Substitutions in a nanobody against a Sulfitobacter HPt domain-containing protein

The surface that the nanobody covered was a largely helical face of an HPt domain-containing protein from Sulfitobacter, where an exposed tryptophan and small hydrophobic side chains lay among charged residues. All structures and binding outcomes here were computed, and none was checked by experiment.

Target sequence: MKRFTYELPGMSEIRTRFIDLLAERRERIASHTVAAWDAKNPADIKTNLAAAQATLHQIAGTAGSLGFGPLGDTARACEIRIIKHLEENDTTSLTCPGDLIVELDDFVAQCRTVSLPN

Starting nanobody: DVQLVESGGGLVQPGGSLRLSCAYSGSTYGIIVVDWYRQAPGKERELVAGIMRLVNADADSTNYADSVKGRFTISRDSAKNTVYLQMNSLKPEDTAVYYCNAAQRRGGKAYDYWGQGTQVTVSS

Co-folded model of the target and the binder:
Amino acid sequence: MKRFTYELPGMSEIRTRFIDLLAERRERIASHTVAAWDAKNPADIKTNLAAAQATLHQIAGTAGSLGFGPLGDTARACEIRIIKHLEENDTTSLTCPGDLIVELDDFVAQCRTVSLPN
Amino acid sequence: DVQLVESGGGLVQPGGSLRLSCAYSGSTYGIIVVDWYRQAPGKERELVAGIMRLVNADADSTNYADSVKGRFTISRDSAKNTVYLQMNSLKPEDTAVYYCNAAQRRGGKAYDYWGQGTQVTVSS
Repeated sequence: MKRFTYELPGMSEIRTRFIDLLAERRERIASHTVAAWDAKNPADIKTNLAAAQATLHQIAGTAGSLGFGPLGDTARACEIRIIKHLEENDTTSLTCPGDLIVELDDFVAQCRTVSLPN
Repeated sequence: DVQLVESGGGLVQPGGSLRLSCAYSGSTYGIIVVDWYRQAPGKERELVAGIMRLVNADADSTNYADSVKGRFTISRDSAKNTVYLQMNSLKPEDTAVYYCNAAQRRGGKAYDYWGQGTQVTVSS
């Protein structure tokens, strides 16, 4: 009895492009995470968190359909966490909490793991 | 669990110095960010200084609120599981309860922990 594994034409190439884009996207998230934590004023915190959120949105929107469901779920959770943080805090009181930084850094590490050969 | 114990607070005259300590103990693997906050009577808790070492970073990074920059220095002694806040040129406006916060990466999640706080009073 033969097993048949179906894969749509071109899916391997599309997954490869996703992984290539993920390398840039994870570094963008990492850069914005550090910049938000280092920011001297709430407006810069907001700008950098929003940029990280936008990049997470791009990953969350495509990861699941390409077989990276857990990654996509984590990206969406991080995105929602940022959105909630920005909605709940007055611009003048906005901070960058340490646990949010840890969540974003953990997501970046997950992206690196997904990108490894094998 | 992680326990945080602040110490080193007290009464000091304007222009004086204090050194606060935040000792963390318990299951301390994965502590990435340690922050000092303060809360003055009738005011919201505000970030004072932080020290961070991300998973792939080669060294600690530090940040400071503008109101304390140049006067306060945060540092870490990893061997003692302790973060210090050196406070110089203290002003009456620095009067507050100072709290330590630690953010930990554990099992793919982030947790944070608070100490009980230490009182700093700057008065002539």

Residues are numbered sequentially along each chain, without an antibody numbering scheme. In the starting model, the binder's CDR2 lay across target W37, D105 and R112, CDR1 touched G98 and V102, and CDR3 covered G98, D99, V102 and D106. Each mutant was compared with the parent sequence, meaning the best design up to that point.

1. The first substitution was M to L at position 52, in CDR2, and predicted affinity declined. The methionine had rested against target W37. Leucine is similarly hydrophobic, but shorter and branched, and may have fitted the indole less well in this setting. The mutant gave no reliable pose in which to check that idea.

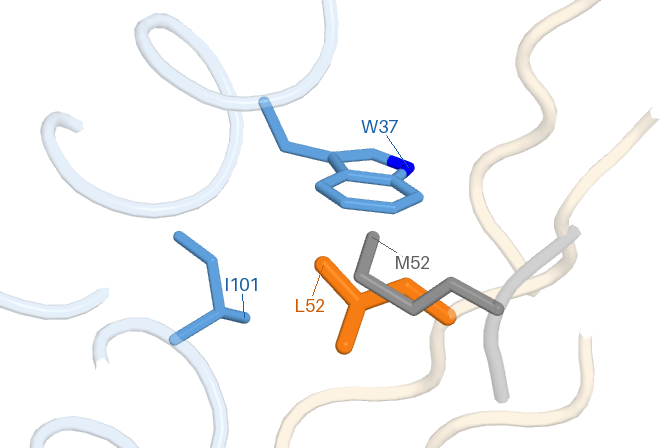
M to L at binder position 52 beside target W37 and I101, with the old side chain gray, the new one orange and target residues blue. Throughout, dashed lines are the polar contacts of just the one model drawn; the discussion ignores those that don't recur across predictions.

2. With I to E at position 32 in CDR1 and A to V at position 103 in CDR3, the binder was expected to bind less tightly. I32 had touched target V102, and A103 had sat against G98 and D99. The new complex could not be modelled with confidence. A carboxylate beside a valine, or extra bulk close to the helix, could each have been responsible.

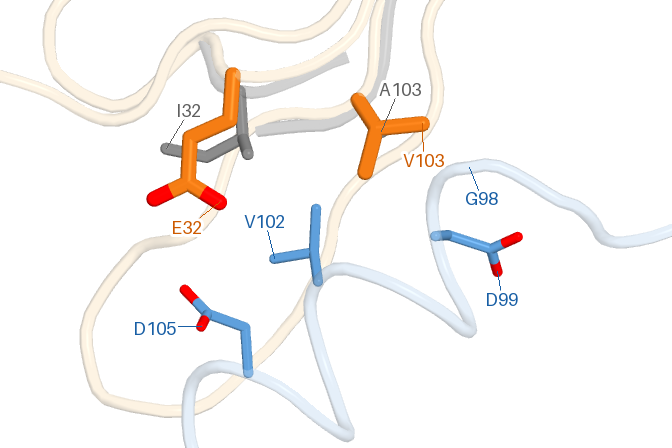
I to E at position 32 and A to V at position 103, laid onto the parent's pose near target G98, D99, V102 and D105.

3. For M to F at position 52, computed binding strength was far below that of the parent sequence. No dependable pose emerged to show what replaced the methionine's contact with target W37. Aromatic rings can stack well, but a rigid phenyl group probably could not adapt to this space as methionine had.

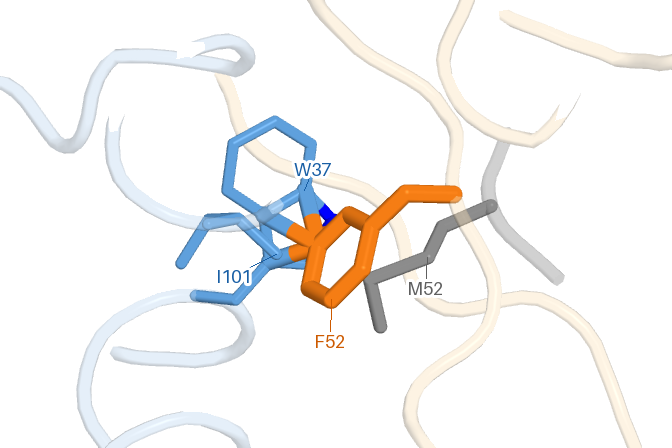
M to F at position 52, with target W37 and I101.

4. Combining M to L at position 52 with N to D at position 56, both in CDR2, tightened the predicted grip greatly. Where N56 had simply leaned on target R112, D56 formed salt bridges with R26 and R112. L52 kept the contact with W37 and added V34, while binder L54 gained A30, T33 and V34. Because L52 alone had been a loss, the comparison with mutant 1 pointed to the aspartate, which presumably anchored the loop between the arginines. Whether the leucine helped once that anchor was present remained unknown. This double mutant became the parent sequence.

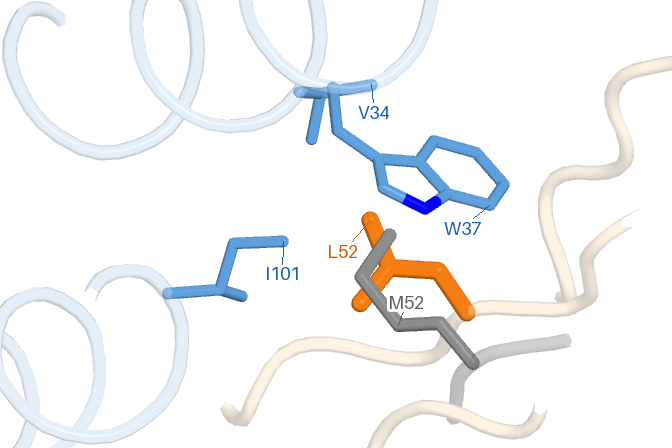
M to L at position 52 in the double mutant, with target V34, W37 and I101.

5. L to F at position 54, in CDR2, was a large setback in the prediction. The leucine had lain against target A30, T33, V34 and D105. The ring kept these and also reached target I101, L104 and V108. Elsewhere, binder V33 picked up I101, and binder Y64 lost a backbone hydrogen bond to K40. The broader contact evidently did not mean a better fit, though the contacts gave no clear reason for so large a drop.

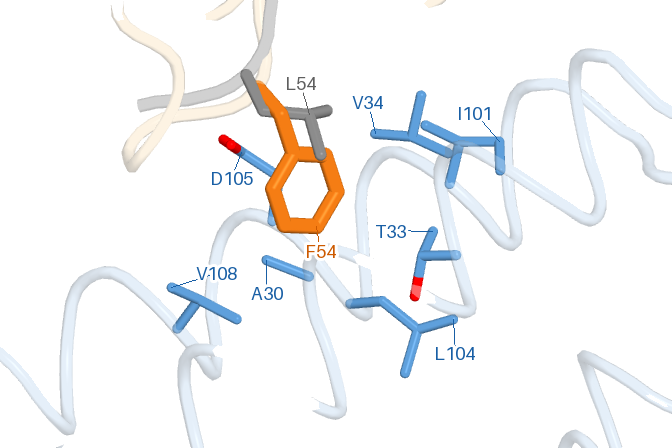
L to F at position 54 among target A30, T33, V34, I101, L104, D105 and V108.

6. The mutant with Q to L at position 104, in CDR3, was predicted to associate more readily than the parent sequence. Both side chains only grazed target V102, so direct contact did not explain the gain. Binder D35 acquired a hydrogen bond to target W37, while binder R105 lost its packing on V102 and binder D112 came close to the like-charged D99. An indirect effect on how the loops sat seemed plausible. L104 joined L52 and D56 in the parent sequence.

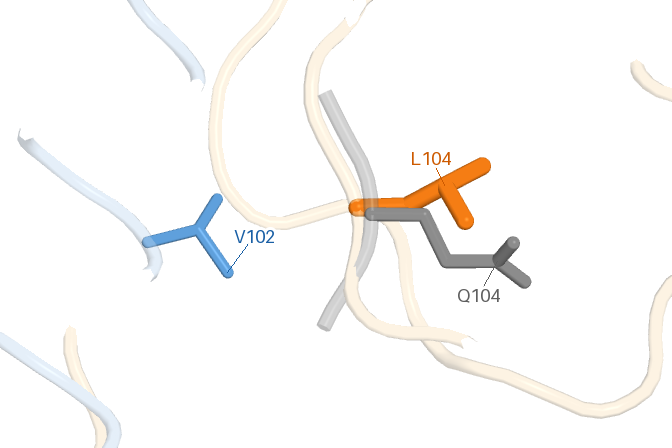
Q to L at position 104, with target V102.

7. With I to M at position 32 and L to W at position 54, modelled affinity was about on par with the parent sequence. The pose, however, shifted. M32 gave up V102 and found no stable partner, while W54 kept T33 and V34 but exchanged A30 and D105 for W37 and I101. Binder D35 moved its hydrogen bond from W37 to the G98 backbone, binder L47 met T95, and binder S61 made a backbone hydrogen bond with W37. Binder L52 left V34, and V55 lost its backbone bond to D105. Gains and losses apparently balanced, and the parent sequence was kept.

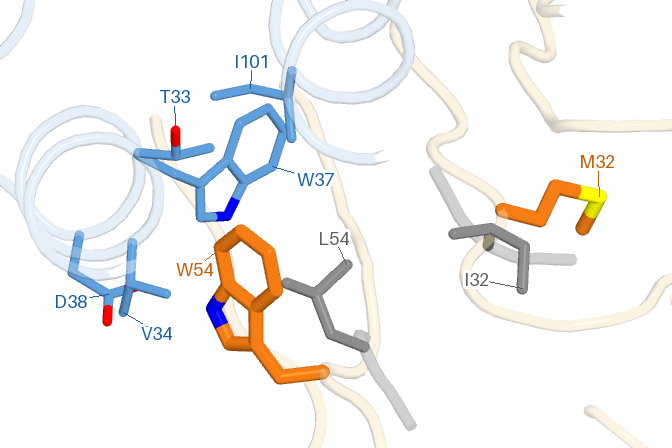
I to M at position 32 and L to W at position 54, with the old binder laid onto the new pose near target T33, V34, W37, D38 and I101.

8. With G to V at position 50 and L to E at position 52, both in CDR2, the binder was expected to bind much less tightly. G50 had just brushed target W37, and L52 had covered V34 and W37. No trustworthy pose was found. A charge on that hydrophobic patch was a likely cost, but the valine could also have crowded the tryptophan.

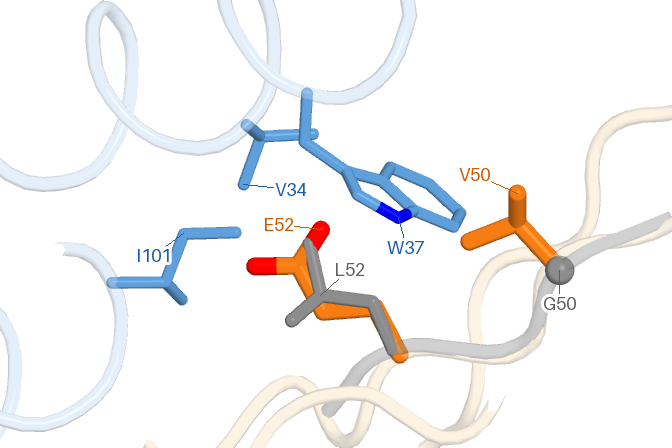
G to V at position 50 and L to E at position 52, laid onto the parent's pose near target V34, W37 and I101.

9. Pairing I to W at position 32 with D to Q at position 56 left predicted binding far weaker. The mutant's placement was uncertain. Neutral glutamine could not reproduce the aspartate's salt bridges with target R26 and R112, and tryptophan was much bulkier than the isoleucine that had touched V102. The two effects could not be separated.

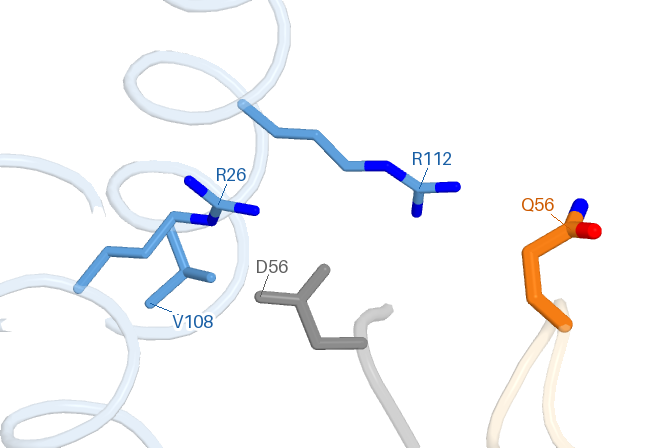
D to Q at position 56, laid onto the parent's pose near target R26, V108 and R112.

10. L to Q at position 52 loosened the computed grip sharply. The leucine's packing against target V34 and W37 gave way to an unresolved pose. Glutamine is of similar size and uncharged, which suggested that polarity alone was enough to spoil this hydrophobic contact.

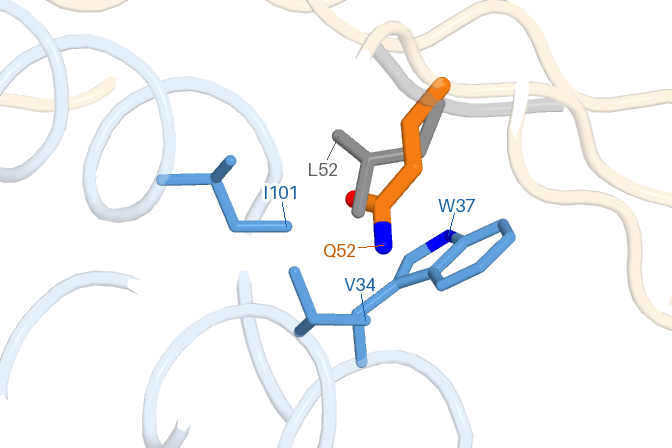
L to Q at position 52, laid onto the parent's pose near target V34, W37 and I101.

11. L to I at position 54, together with A to G at position 110 in CDR3, was a predicted setback. I54 retained target A30, V34 and D105 but lost T33. A110 had packed against D99 and V102, whereas glycine only skimmed these and E103. Binder R105 regained V102, and D35 lost its hydrogen bond to W37. Packing thinned at both substituted sites, so either could have contributed.

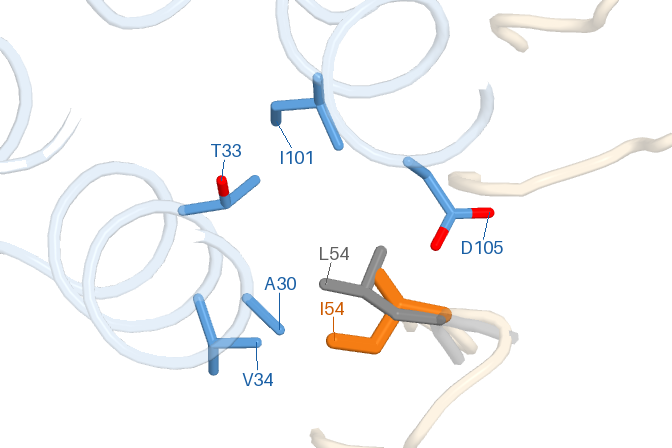
L to I at position 54, with target A30, T33, V34, I101 and D105.

12. After D to V at position 56, the binder was predicted to associate far less readily. Valine lay against target V108 and R112, but the salt bridges with R26 and R112 were gone. Binder V55 also lost V108, and binder R105 lost a salt bridge to target D105. Relief of the like-charge approach between binder D112 and target D99 did not compensate. This single substitution was strong evidence that the negative charge mattered at position 56.

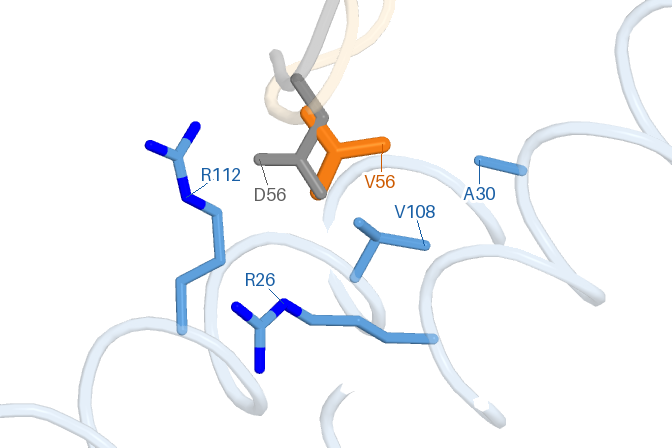
D to V at position 56, with target R26, A30, V108 and R112.

13. In silico, A to R at position 103 lowered affinity steeply. The alanine had sat against target G98, where the absence of a side chain allows a close approach to the helix. Arginine might have paired with nearby D99, but no convincing pose formed, most likely for lack of room.

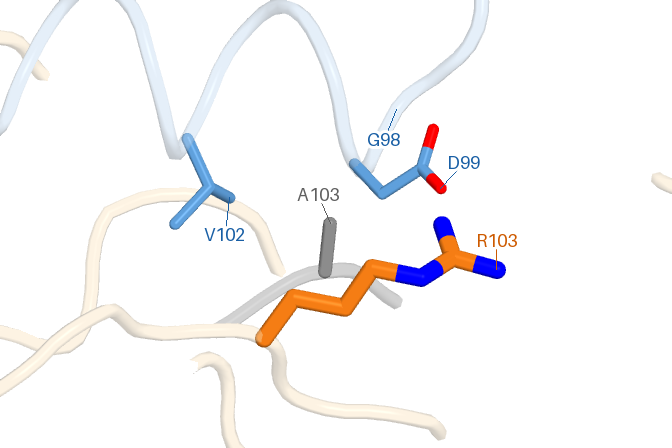
A to R at position 103, laid onto the parent's pose near target G98, D99 and V102.

14. With L to F at position 52 and A to N at position 103, the binder was expected to hold on much less tightly. The former contacts, L52 with target V34 and W37 and A103 with G98, could not be followed into a reliable model. The result agreed with mutants 3 and 13, although it could not be assigned to either site.

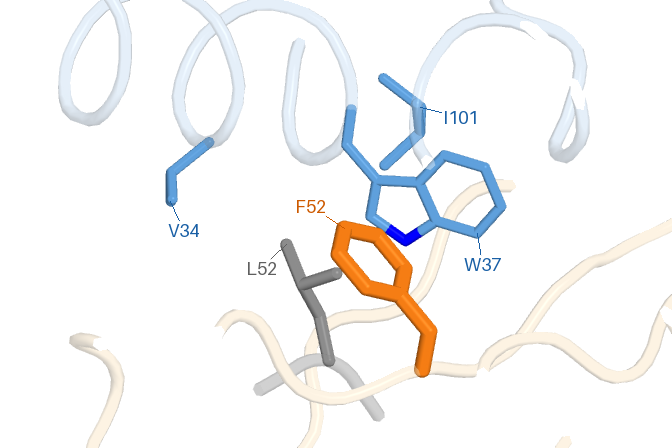
L to F at position 52, with target V34, W37 and I101.

15. For D to Y at position 35 in CDR1 and L to Y at position 54, predicted binding strength was far lower than for the parent sequence. D35 had hydrogen-bonded to target W37, and L54 had covered A30, T33, V34 and D105. No credible pose was obtained. Losing the carboxylate or accommodating either ring could have been the cause.

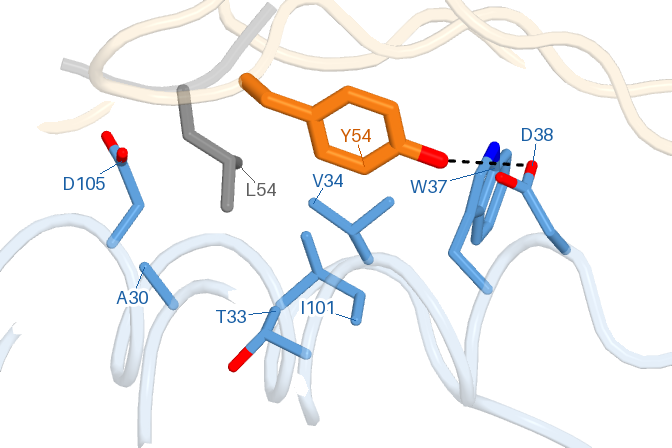
L to Y at position 54, with target A30, T33, V34, W37, D38, I101 and D105.

The best design overall was mutant 6, carrying M to L at position 52, N to D at position 56 and Q to L at position 104. Its interface was modelled with confidence, and it was predicted to bind far better than the starting nanobody.

Final nanobody: DVQLVESGGGLVQPGGSLRLSCAYSGSTYGIIVVDWYRQAPGKERELVAGILRLVDADADSTNYADSVKGRFTISRDSAKNTVYLQMNSLKPEDTAVYYCNAALRRGGKAYDYWGQGTQVTVSS

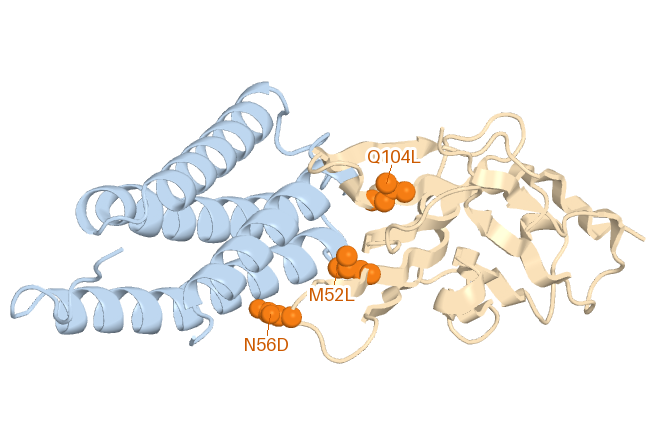
The whole final complex, with the target pale blue, the binder pale orange and the side chains that differ from the start as orange spheres.

The predictions favored an interface centred on CDR2. The clearest preference was for aspartate at binder position 56, facing target R26 and R112. Position 52 suited a non-aromatic hydrophobic side chain against V34 and W37, with leucine succeeding in the company of D56. Leucine also suited position 54, over A30, T33 and V34, where tryptophan broke even only in a shifted double mutant. Between them and D56, binder V55 made backbone hydrogen bonds to target D105 and R112.

Around that core, the models favored small alanine at position 103 against target G98, and leucine over glutamine at 104 for reasons that stayed unclear. The best design also kept I32 and A110 on target V102, D35 bonded to W37, and R105 paired with target D105 and D106, although none of these was tested singly. What the predictions argued against was losing the charge at 56, polar residues at 52, phenylalanine at 52 or 54, and added bulk at 103.